Q: What are the two molecules? The target is a Peptidase A2 domain-containing protein from the TACK group of archaea, and the binder is an antibody Fv, whose heavy and light chains carry the prefixes H: and L:.
Target sequence: MKCTLELADEYEYLKEDYVEPYPVVSIRLHRRELKGVIAVNALVDTGFDGALILSRSLGDYISRYVEPDGFEELDAAWIGIPCDVYVVNVQIDGRWFRVKSYLPRAGDLGTIVGRILLNKVYICLRGPERKLYFAKTPPSKSRR
Starting Fv: VH: DVQLQESGPSLVKPSQTLSLTCSVTGDSIEFLYWSWIRKFPGNRLEYMGYVTGEGSVRYNPSLKSRISITRDTSKNQYYLDLNSVTTEDTATYYCANLYRGYWGQGTLVTVSA VL: DIVLTQSPATLSVTPGNSVSLSCRASQSVSKYLHWYQQKSHESPRLLIKYASKLASGIPSRFRGRGRGTRFRLSINSVETEDFGMYFCQQEVQQPLTFGGGTKLEIK

This is the structural model for those sequences.
Amino acid sequence: MKCTLELADEYEYLKEDYVEPYPVVSIRLHRRELKGVIAVNALVDTGFDGALILSRSLGDYISRYVEPDGFEELDAAWIGIPCDVYVVNVQIDGRWFRVKSYLPRAGDLGTIVGRILLNKVYICLRGPERKLYFAKTPPSKSRR
Amino acid sequence: DVQLQESGPSLVKPSQTLSLTCSVTGDSIEFLYWSWIRKFPGNRLEYMGYVTGEGSVRYNPSLKSRISITRDTSKNQYYLDLNSVTTEDTATYYCANLYRGYWGQGTLVTVSA
Amino acid sequence: DIVLTQSPATLSVTPGNSVSLSCRASQSVSKYLHWYQQKSHESPRLLIKYASKLASGIPSRFRGRGRGTRFRLSINSVETEDFGMYFCQQEVQQPLTFGGGTKLEIK
Repeated sequence: MKCTLELADEYEYLKEDYVEPYPVVSIRLHRRELKGVIAVNALVDTGFDGALILSRSLGDYISRYVEPDGFEELDAAWIGIPCDVYVVNVQIDGRWFRVKSYLPRAGDLGTIVGRILLNKVYICLRGPERKLYFAKTPPSKSRR
Repeated sequence: DVQLQESGPSLVKPSQTLSLTCSVTGDSIEFLYWSWIRKFPGNRLEYMGYVTGEGSVRYNPSLKSRISITRDTSKNQYYLDLNSVTTEDTATYYCANLYRGYWGQGTLVTVSA
Repeated sequence: DIVLTQSPATLSVTPGNSVSLSCRASQSVSKYLHWYQQKSHESPRLLIKYASKLASGIPSRFRGRGRGTRFRLSINSVETEDFGMYFCQQEVQQPLTFGGGTKLEIK
């Protein structure tokens, strides 16, 4: 049996010195208190069990206008990483979702999307080409 | 205008389960952090834990084997169950959202034979 | 657990005078220390967030200072409505913990 998806939006993997190229997608963030919608690139990380981790720069910008909605310790490498939590609206693959985002109180993990968002979209990783695609909905069945 | 209201029995016998309800009006519990805090005689406050609107929990380790915090988003309520109580669990119990500064009025629960 | 030690346990003051309350943490809590007021038969009320930021609706006579392990809450020109208990609370490490409180009473 063959799984066939109609591919749509294309993204290139990001290449940096001294690391293997890695998949990123463009996302947009919004919250009522912000001046507008923020577009950022985010690492696609199926190993992250949440929705969104905020980079230092993105989190510092948000924190100028928004007080934290919570505090959680993210589990990483057998230790908790203390994070401020901001509820934000995130657009991925053209659709908006209200999610928790995590800003580490110290350090910078970059902007990362995890399974809470990734499980809502169809994504094809074409590693040899260094590309990823959003796919359209699964193929429809023939009907009479 | 958000309001939190604790409800439940004011007297519980030792070894029983203490069960409380927090009813929230004026905002949805669907997403934020919903906590239980208690104040012992002598004015000591203890953070017990939270439940999120998604159902995730974090408990004070001192209570982890005895505590359960749950929620029902359709009723906009969340709950505390504290098992195997003793007289040392006598306290005023508060429901709260600490990050928004919302607190219930508190309910005194006495554990006595 | 992070232990918060408040001093003095009781502070007597004549209305109109100013006071300062102390909170000391057993390890650094950075700026993540909050102050609450609790009057008799009332629930706690948030006064100060993140060591020094006034919560919504709190009079400017309240002022918080500190970072790390040492924190103070100041009340300029105490009013009769200010008498009651004051608690500090840390938000850097689970479980969240509260100080033992300072009772502010009329002299």

A: Residues are numbered sequentially along each chain shown. Everything here is computed, not measured: the structures are predicted, and each call of better or worse rests on how the predicted interface scores.

Q: What does the site look like?

A: It is strongly charged. Target Glu67, Asp69, Glu72, Glu73 and Asp84 supply negative charge, while target Arg31, Arg98, Lys100 and Arg105 supply positive charge. Between them lie greasier spots: target Pro68, Phe71, Val85 and Val87. In the starting model, the heavy chain covers the strands around target Lys100 and Glu72, and the light chain sits over target Glu67, Pro68 and Arg105.

Q: The first candidate puts glutamine in place of L:Tyr50, which rests against target Pro68. What happens?

A: The mutation is predicted to destabilize the complex, so the start remains the current lead. Gln50 only grazes target Pro68, probably because it lacks the broad aromatic ring that suits a proline.

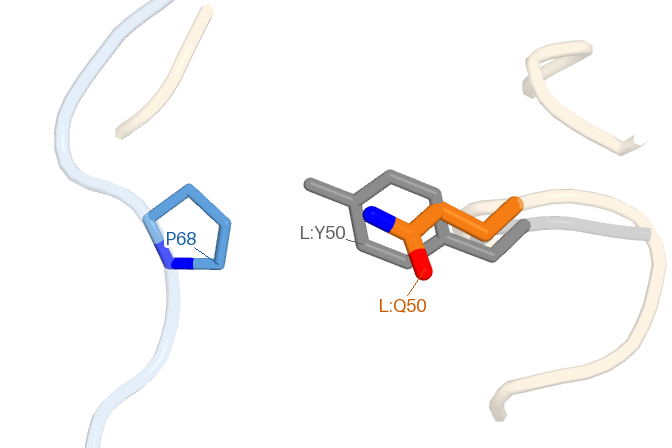
Glutamine in place of L:Tyr50 near target Pro68, with the old side chain gray, the new one orange and the target's residues blue. Here and below, any dashes link polar atoms that lie close in one sampled model; the text follows the consensus of the predictions, so the two can differ.

Q: Next, glycine replaces L:Ser30, which has no steady target contact, and leucine replaces L:Val92, which lightly brushes target Phe71, Glu73 and Arg105. Does the pair help?

A: No; together these mutations are predicted to destabilize the complex, and neither is kept. Leu92 still only brushes target Phe71 and Arg105. The unchanged L:Tyr50 loses target Pro68, which may contribute, but the pair cannot be separated.

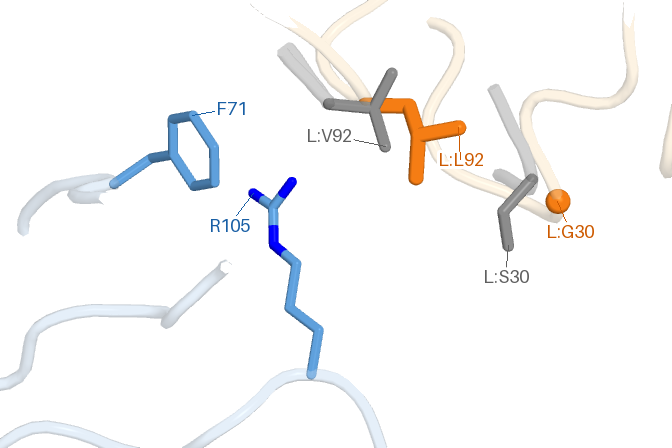
Leucine in place of L:Val92 and glycine in place of L:Ser30, with target Phe71 and Arg105.

Q: What about leucine in place of H:Phe31, which lies against target Arg98 and Lys100, together with isoleucine in place of L:Tyr50?

A: This candidate too is predicted to destabilize the complex, and the lead stands. Leu31 keeps both contacts and adds target Val87, and there are gains elsewhere, including a salt bridge from H:Arg58 to target Asp75. Ile50, however, has no steady contact. Losing the ring over target Pro68 is a plausible cause, though the pair does not prove it.

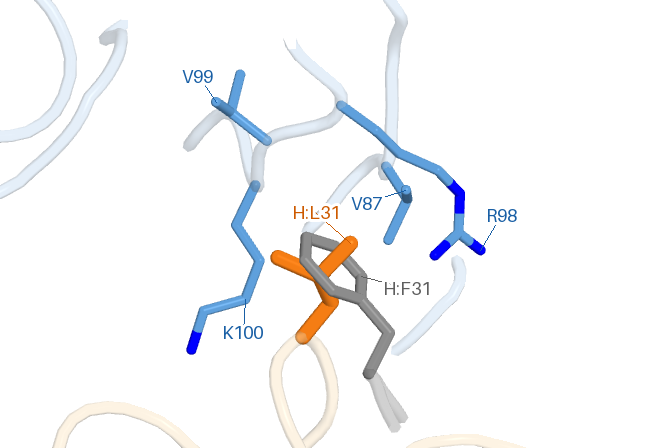
Leucine in place of H:Phe31, with target Val87, Arg98, Val99 and Lys100.

Q: Now aspartate replaces H:Thr52, which just grazes target Lys100, and tyrosine replaces L:Lys49, which has a salt bridge with target Glu67.

A: The complex is predicted to be neither clearly stabilized nor destabilized, so the lead is unchanged. Asp52 gains a salt bridge with target Lys100 but sits close to target Glu72, and like charges repel. Tyr49 swaps the salt bridge for a hydrogen bond and packing on target Glu67. Gains and losses may roughly cancel.

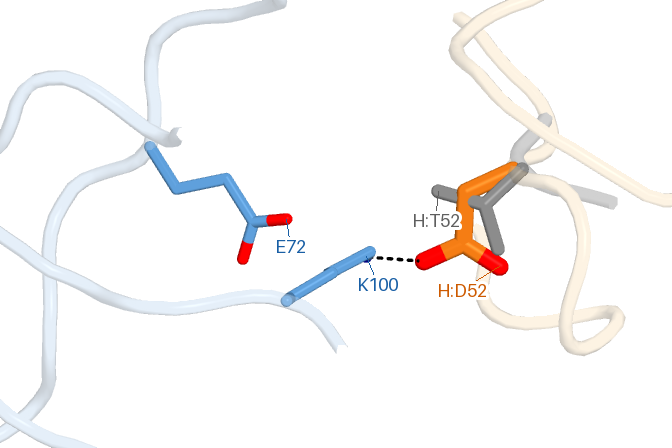
Aspartate in place of H:Thr52, with target Glu72 and Lys100.

Q: Suppose leucine in place of H:Phe31 is tried alone, with L:Tyr50 left intact?

A: On its own, this mutation is predicted to stabilize the complex, and it becomes part of the lead. Leu31 reaches target Val87, Arg98, Val99 and Lys100, and H:Tyr33 gains a hydrogen bond to target Lys100. A compact aliphatic side chain probably suits the valines here.

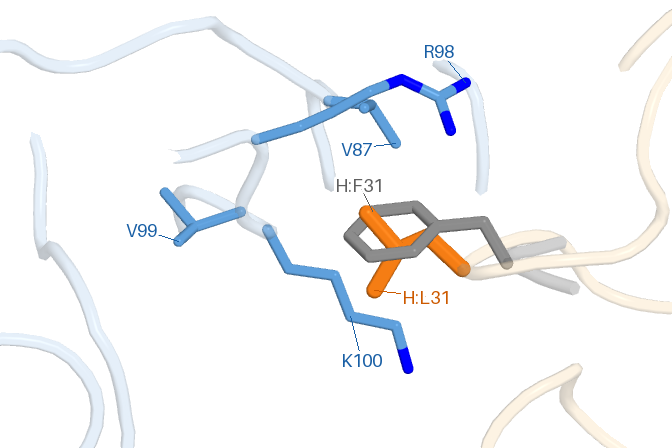
Leucine in place of H:Phe31 as a single mutation, with target Val87, Arg98, Val99 and Lys100.

Q: H:Tyr33 packs against target Gly70, Val85 and Lys100 and hydrogen-bonds to target Glu72 and Lys100. What if glutamate replaces it, while asparagine replaces L:Lys49, the partner of target Glu67?

A: The pair is predicted to destabilize the complex severely; the model no longer places the binder with confidence, so there are no new contacts to read. Glu33 would bring negative charge near target Glu72, a likely problem, but the two mutations are not separated. The lead keeps both original residues.

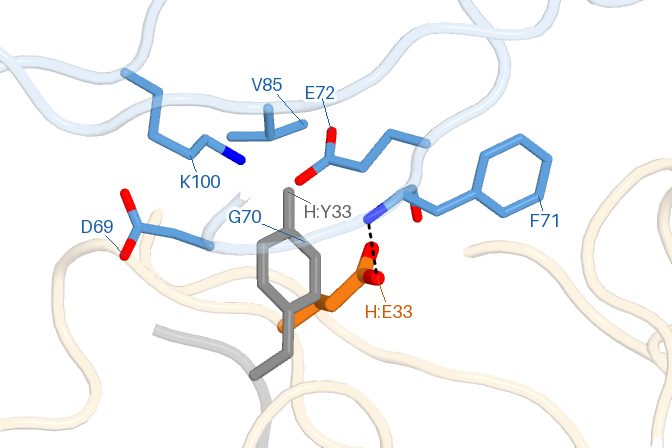
Glutamate in place of H:Tyr33, with target Asp69, Gly70, Phe71, Glu72, Val85 and Lys100.

Q: And histidine in place of H:Tyr99, which packs against target Asp69, Gly70 and Phe71?

A: Little changes: the mutation is predicted neither to stabilize nor to destabilize the complex appreciably. His99 covers the same three residues, perhaps because it is also aromatic. Tyrosine stays in the lead.

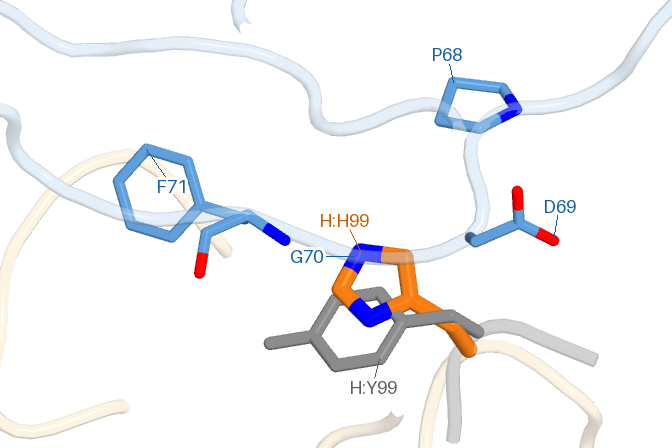
Histidine in place of H:Tyr99, with target Pro68, Asp69, Gly70 and Phe71.

Q: The next candidate carries three mutations: valine in place of H:Glu54, phenylalanine in place of H:Tyr99 and tyrosine in place of H:Arg100. Glu54 pairs with target Lys100; Arg100 pairs with target Asp69 but sits near target Arg31.

A: A large loss follows: the trio is predicted to destabilize the complex strongly, again without a trustworthy placement. Removing two salt-bridging side chains at once may contribute, but no single mutation can be blamed. All three are dropped.

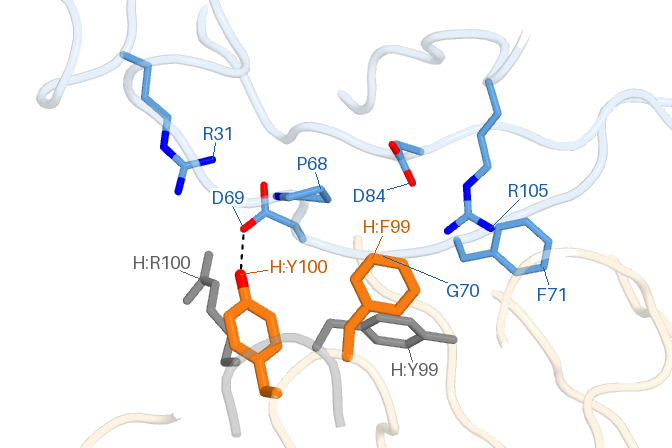
Phenylalanine in place of H:Tyr99 and tyrosine in place of H:Arg100, with target Arg31, Pro68, Asp69, Gly70, Phe71, Asp84 and Arg105.

Q: On the light chain, L:Glu91 packs against target Phe71 and binds target Arg105, but lies near target Asp84. What do aspartate there and asparagine in place of L:Val92 do?

A: Together they are predicted to stabilize the complex, and both enter the lead. Asp91 keeps its salt bridge and backbone hydrogen bond to target Arg105, gives up target Phe71, and is no longer crowded against target Asp84. Easing that repulsion is a reasonable explanation. Asn92 still makes only passing contact.

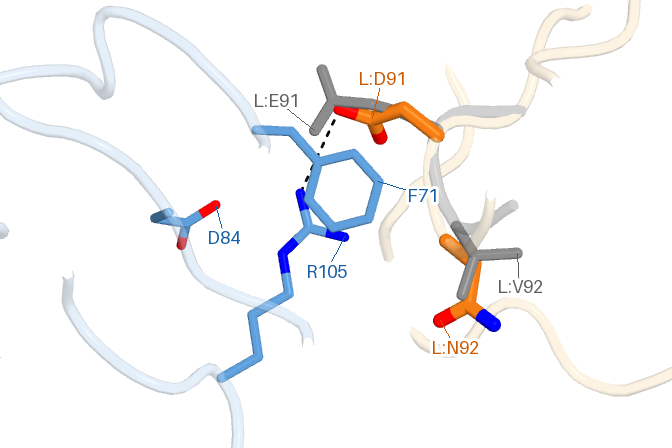
Aspartate in place of L:Glu91 and asparagine in place of L:Val92, with target Phe71, Asp84 and Arg105.

Q: Then aspartate replaces H:Glu30, which just grazes target Arg98, and tyrosine replaces L:Gln94, whose backbone hydrogen-bonds to target Glu73.

A: This pair is also predicted to stabilize the complex, and the lead takes on both. Asp30 forms a salt bridge with target Arg98. Tyr94 keeps the backbone hydrogen bond, packs on target Phe71 and Glu73, and its side chain hydrogen-bonds to the backbone of target Phe71. Opposite charge and added aromatic surface both look favorable, in unknown shares.

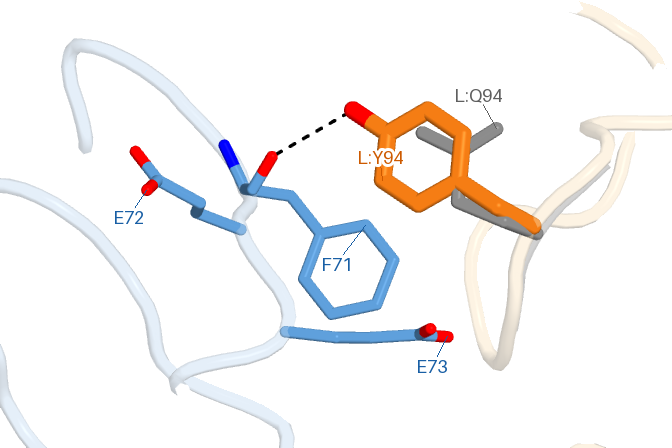
Tyrosine in place of L:Gln94, with target Phe71, Glu72 and Glu73.

Q: Can aspartate replace H:Glu54, the partner of target Lys100, while lysine replaces the new L:Tyr94?

A: That combination is predicted to destabilize the complex, so neither mutation is kept. Yet Asp54 retains its salt bridge, and Lys94 shows the same listed contacts as Tyr94. The contacts do not explain the result.

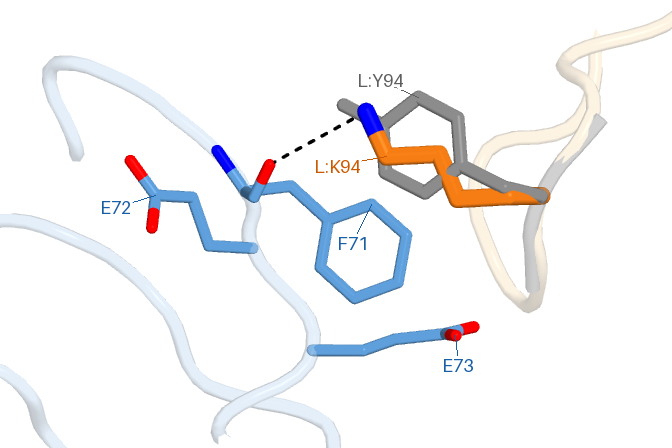
Lysine in place of L:Tyr94, with target Phe71, Glu72 and Glu73.

Q: Three more at once: serine in place of H:Thr52, which grazes target Lys100; aspartate in place of H:Gly55; and glycine in place of L:Ser30. The last two positions have no steady contact.

A: The trio is predicted to stabilize the complex, and all three mutations join the lead. Ser52 hydrogen-bonds to target Lys100, as does the backbone of H:Gly53. H:Glu54 trades its salt bridge for packing on target Lys100 and a hydrogen bond to that residue's backbone. This closer engagement of target Lys100 may explain the gain, though Asp55 and Gly30 still touch nothing steadily and the shares are unknown.

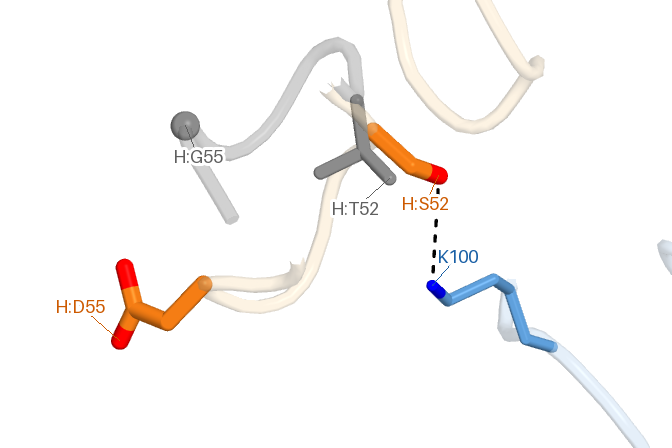
Serine in place of H:Thr52 and aspartate in place of H:Gly55, with target Lys100.

Q: What if serine replaces H:Arg100, which pairs with target Asp69 near target Arg31, and phenylalanine replaces L:Asn92, which brushes target Phe71 and Arg105?

A: The prediction shows no clear shift in stability, and the lead stays as it is. Ser100 has no steady contact, and Phe92 still only brushes the same residues. Losing the salt bridge may be offset by relief from target Arg31's like charge.

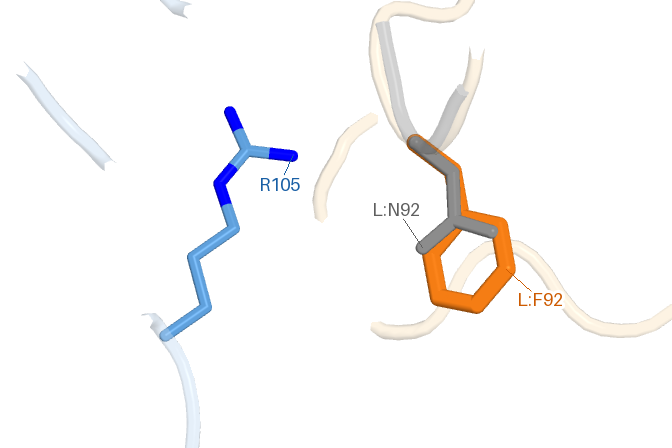
Phenylalanine in place of L:Asn92, with target Arg105.

Q: And arginine in place of H:Gly53, whose backbone hydrogen-bonds to target Lys100, with asparagine in place of L:Asp91, which holds target Arg105?

A: The pair is predicted to destabilize the complex by a wide margin and is rejected. Arg53 hydrogen-bonds to the backbone of target Arg98, but H:Asp30 loses its salt bridge there, and H:Leu31 and H:Glu54 lose contacts with target Lys100. Asn91 keeps only the backbone hydrogen bond to target Arg105. A bulky positive side chain beside target Arg98 and Lys100, and a lost negative charge beside target Arg105, both fit the result.

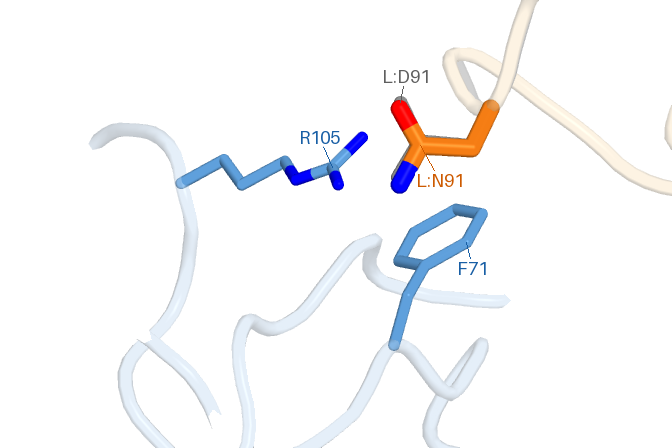
Asparagine in place of L:Asp91, with target Phe71 and Arg105.

Q: Which design is best overall?

A: It is the lead that came out of the serine-52 trio. It carries H:Asp30, H:Leu31, H:Ser52, H:Asp55, L:Gly30, L:Asp91, L:Asn92 and L:Tyr94, and is predicted to be far more stable in complex than the start.
Best design: VH: DVQLQESGPSLVKPSQTLSLTCSVTGDSIDLLYWSWIRKFPGNRLEYMGYVSGEDSVRYNPSLKSRISITRDTSKNQYYLDLNSVTTEDTATYYCANLYRGYWGQGTLVTVSA VL: DIVLTQSPATLSVTPGNSVSLSCRASQSVGKYLHWYQQKSHESPRLLIKYASKLASGIPSRFRGRGRGTRFRLSINSVETEDFGMYFCQQDNQYPLTFGGGTKLEIK

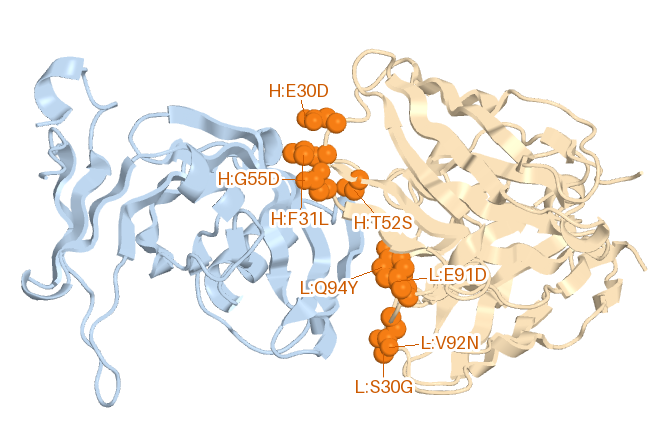
The whole final complex, with the target pale blue, the binder pale orange and the side chains that differ from the start as orange spheres.

Q: So what does this target want from a binder?

A: The predictions favor matching its charges and covering its greasy spots. Around target Arg98 and Lys100, they favor leucine at H:31, the one gain isolated as a single mutation, with an acid at H:30, small residues at H:52 and H:53, and glutamate at H:54. Tyrosine at H:33 bridges target Glu72 and Lys100; glutamate there appears only in a failed pair. Near target Phe71, an aromatic at H:99 serves well, and tyrosine at L:94 accompanies a gain. Tyrosine at L:50 suits target Pro68, since glutamine alone is worse and isoleucine does poorly in a pair. Aspartate at L:91 suits target Arg105. Lysine at L:49 pairs with target Glu67, though tyrosine may substitute. H:Arg100 seems less essential, as serine there is tolerated alongside another change.

What to avoid is like charge against like, such as added positive charge by target Arg98 and Lys100, and the loss of aromatic cover over target Pro68. Where mutations came together, these lessons remain tentative, and whether any of these designs really binds is unknown.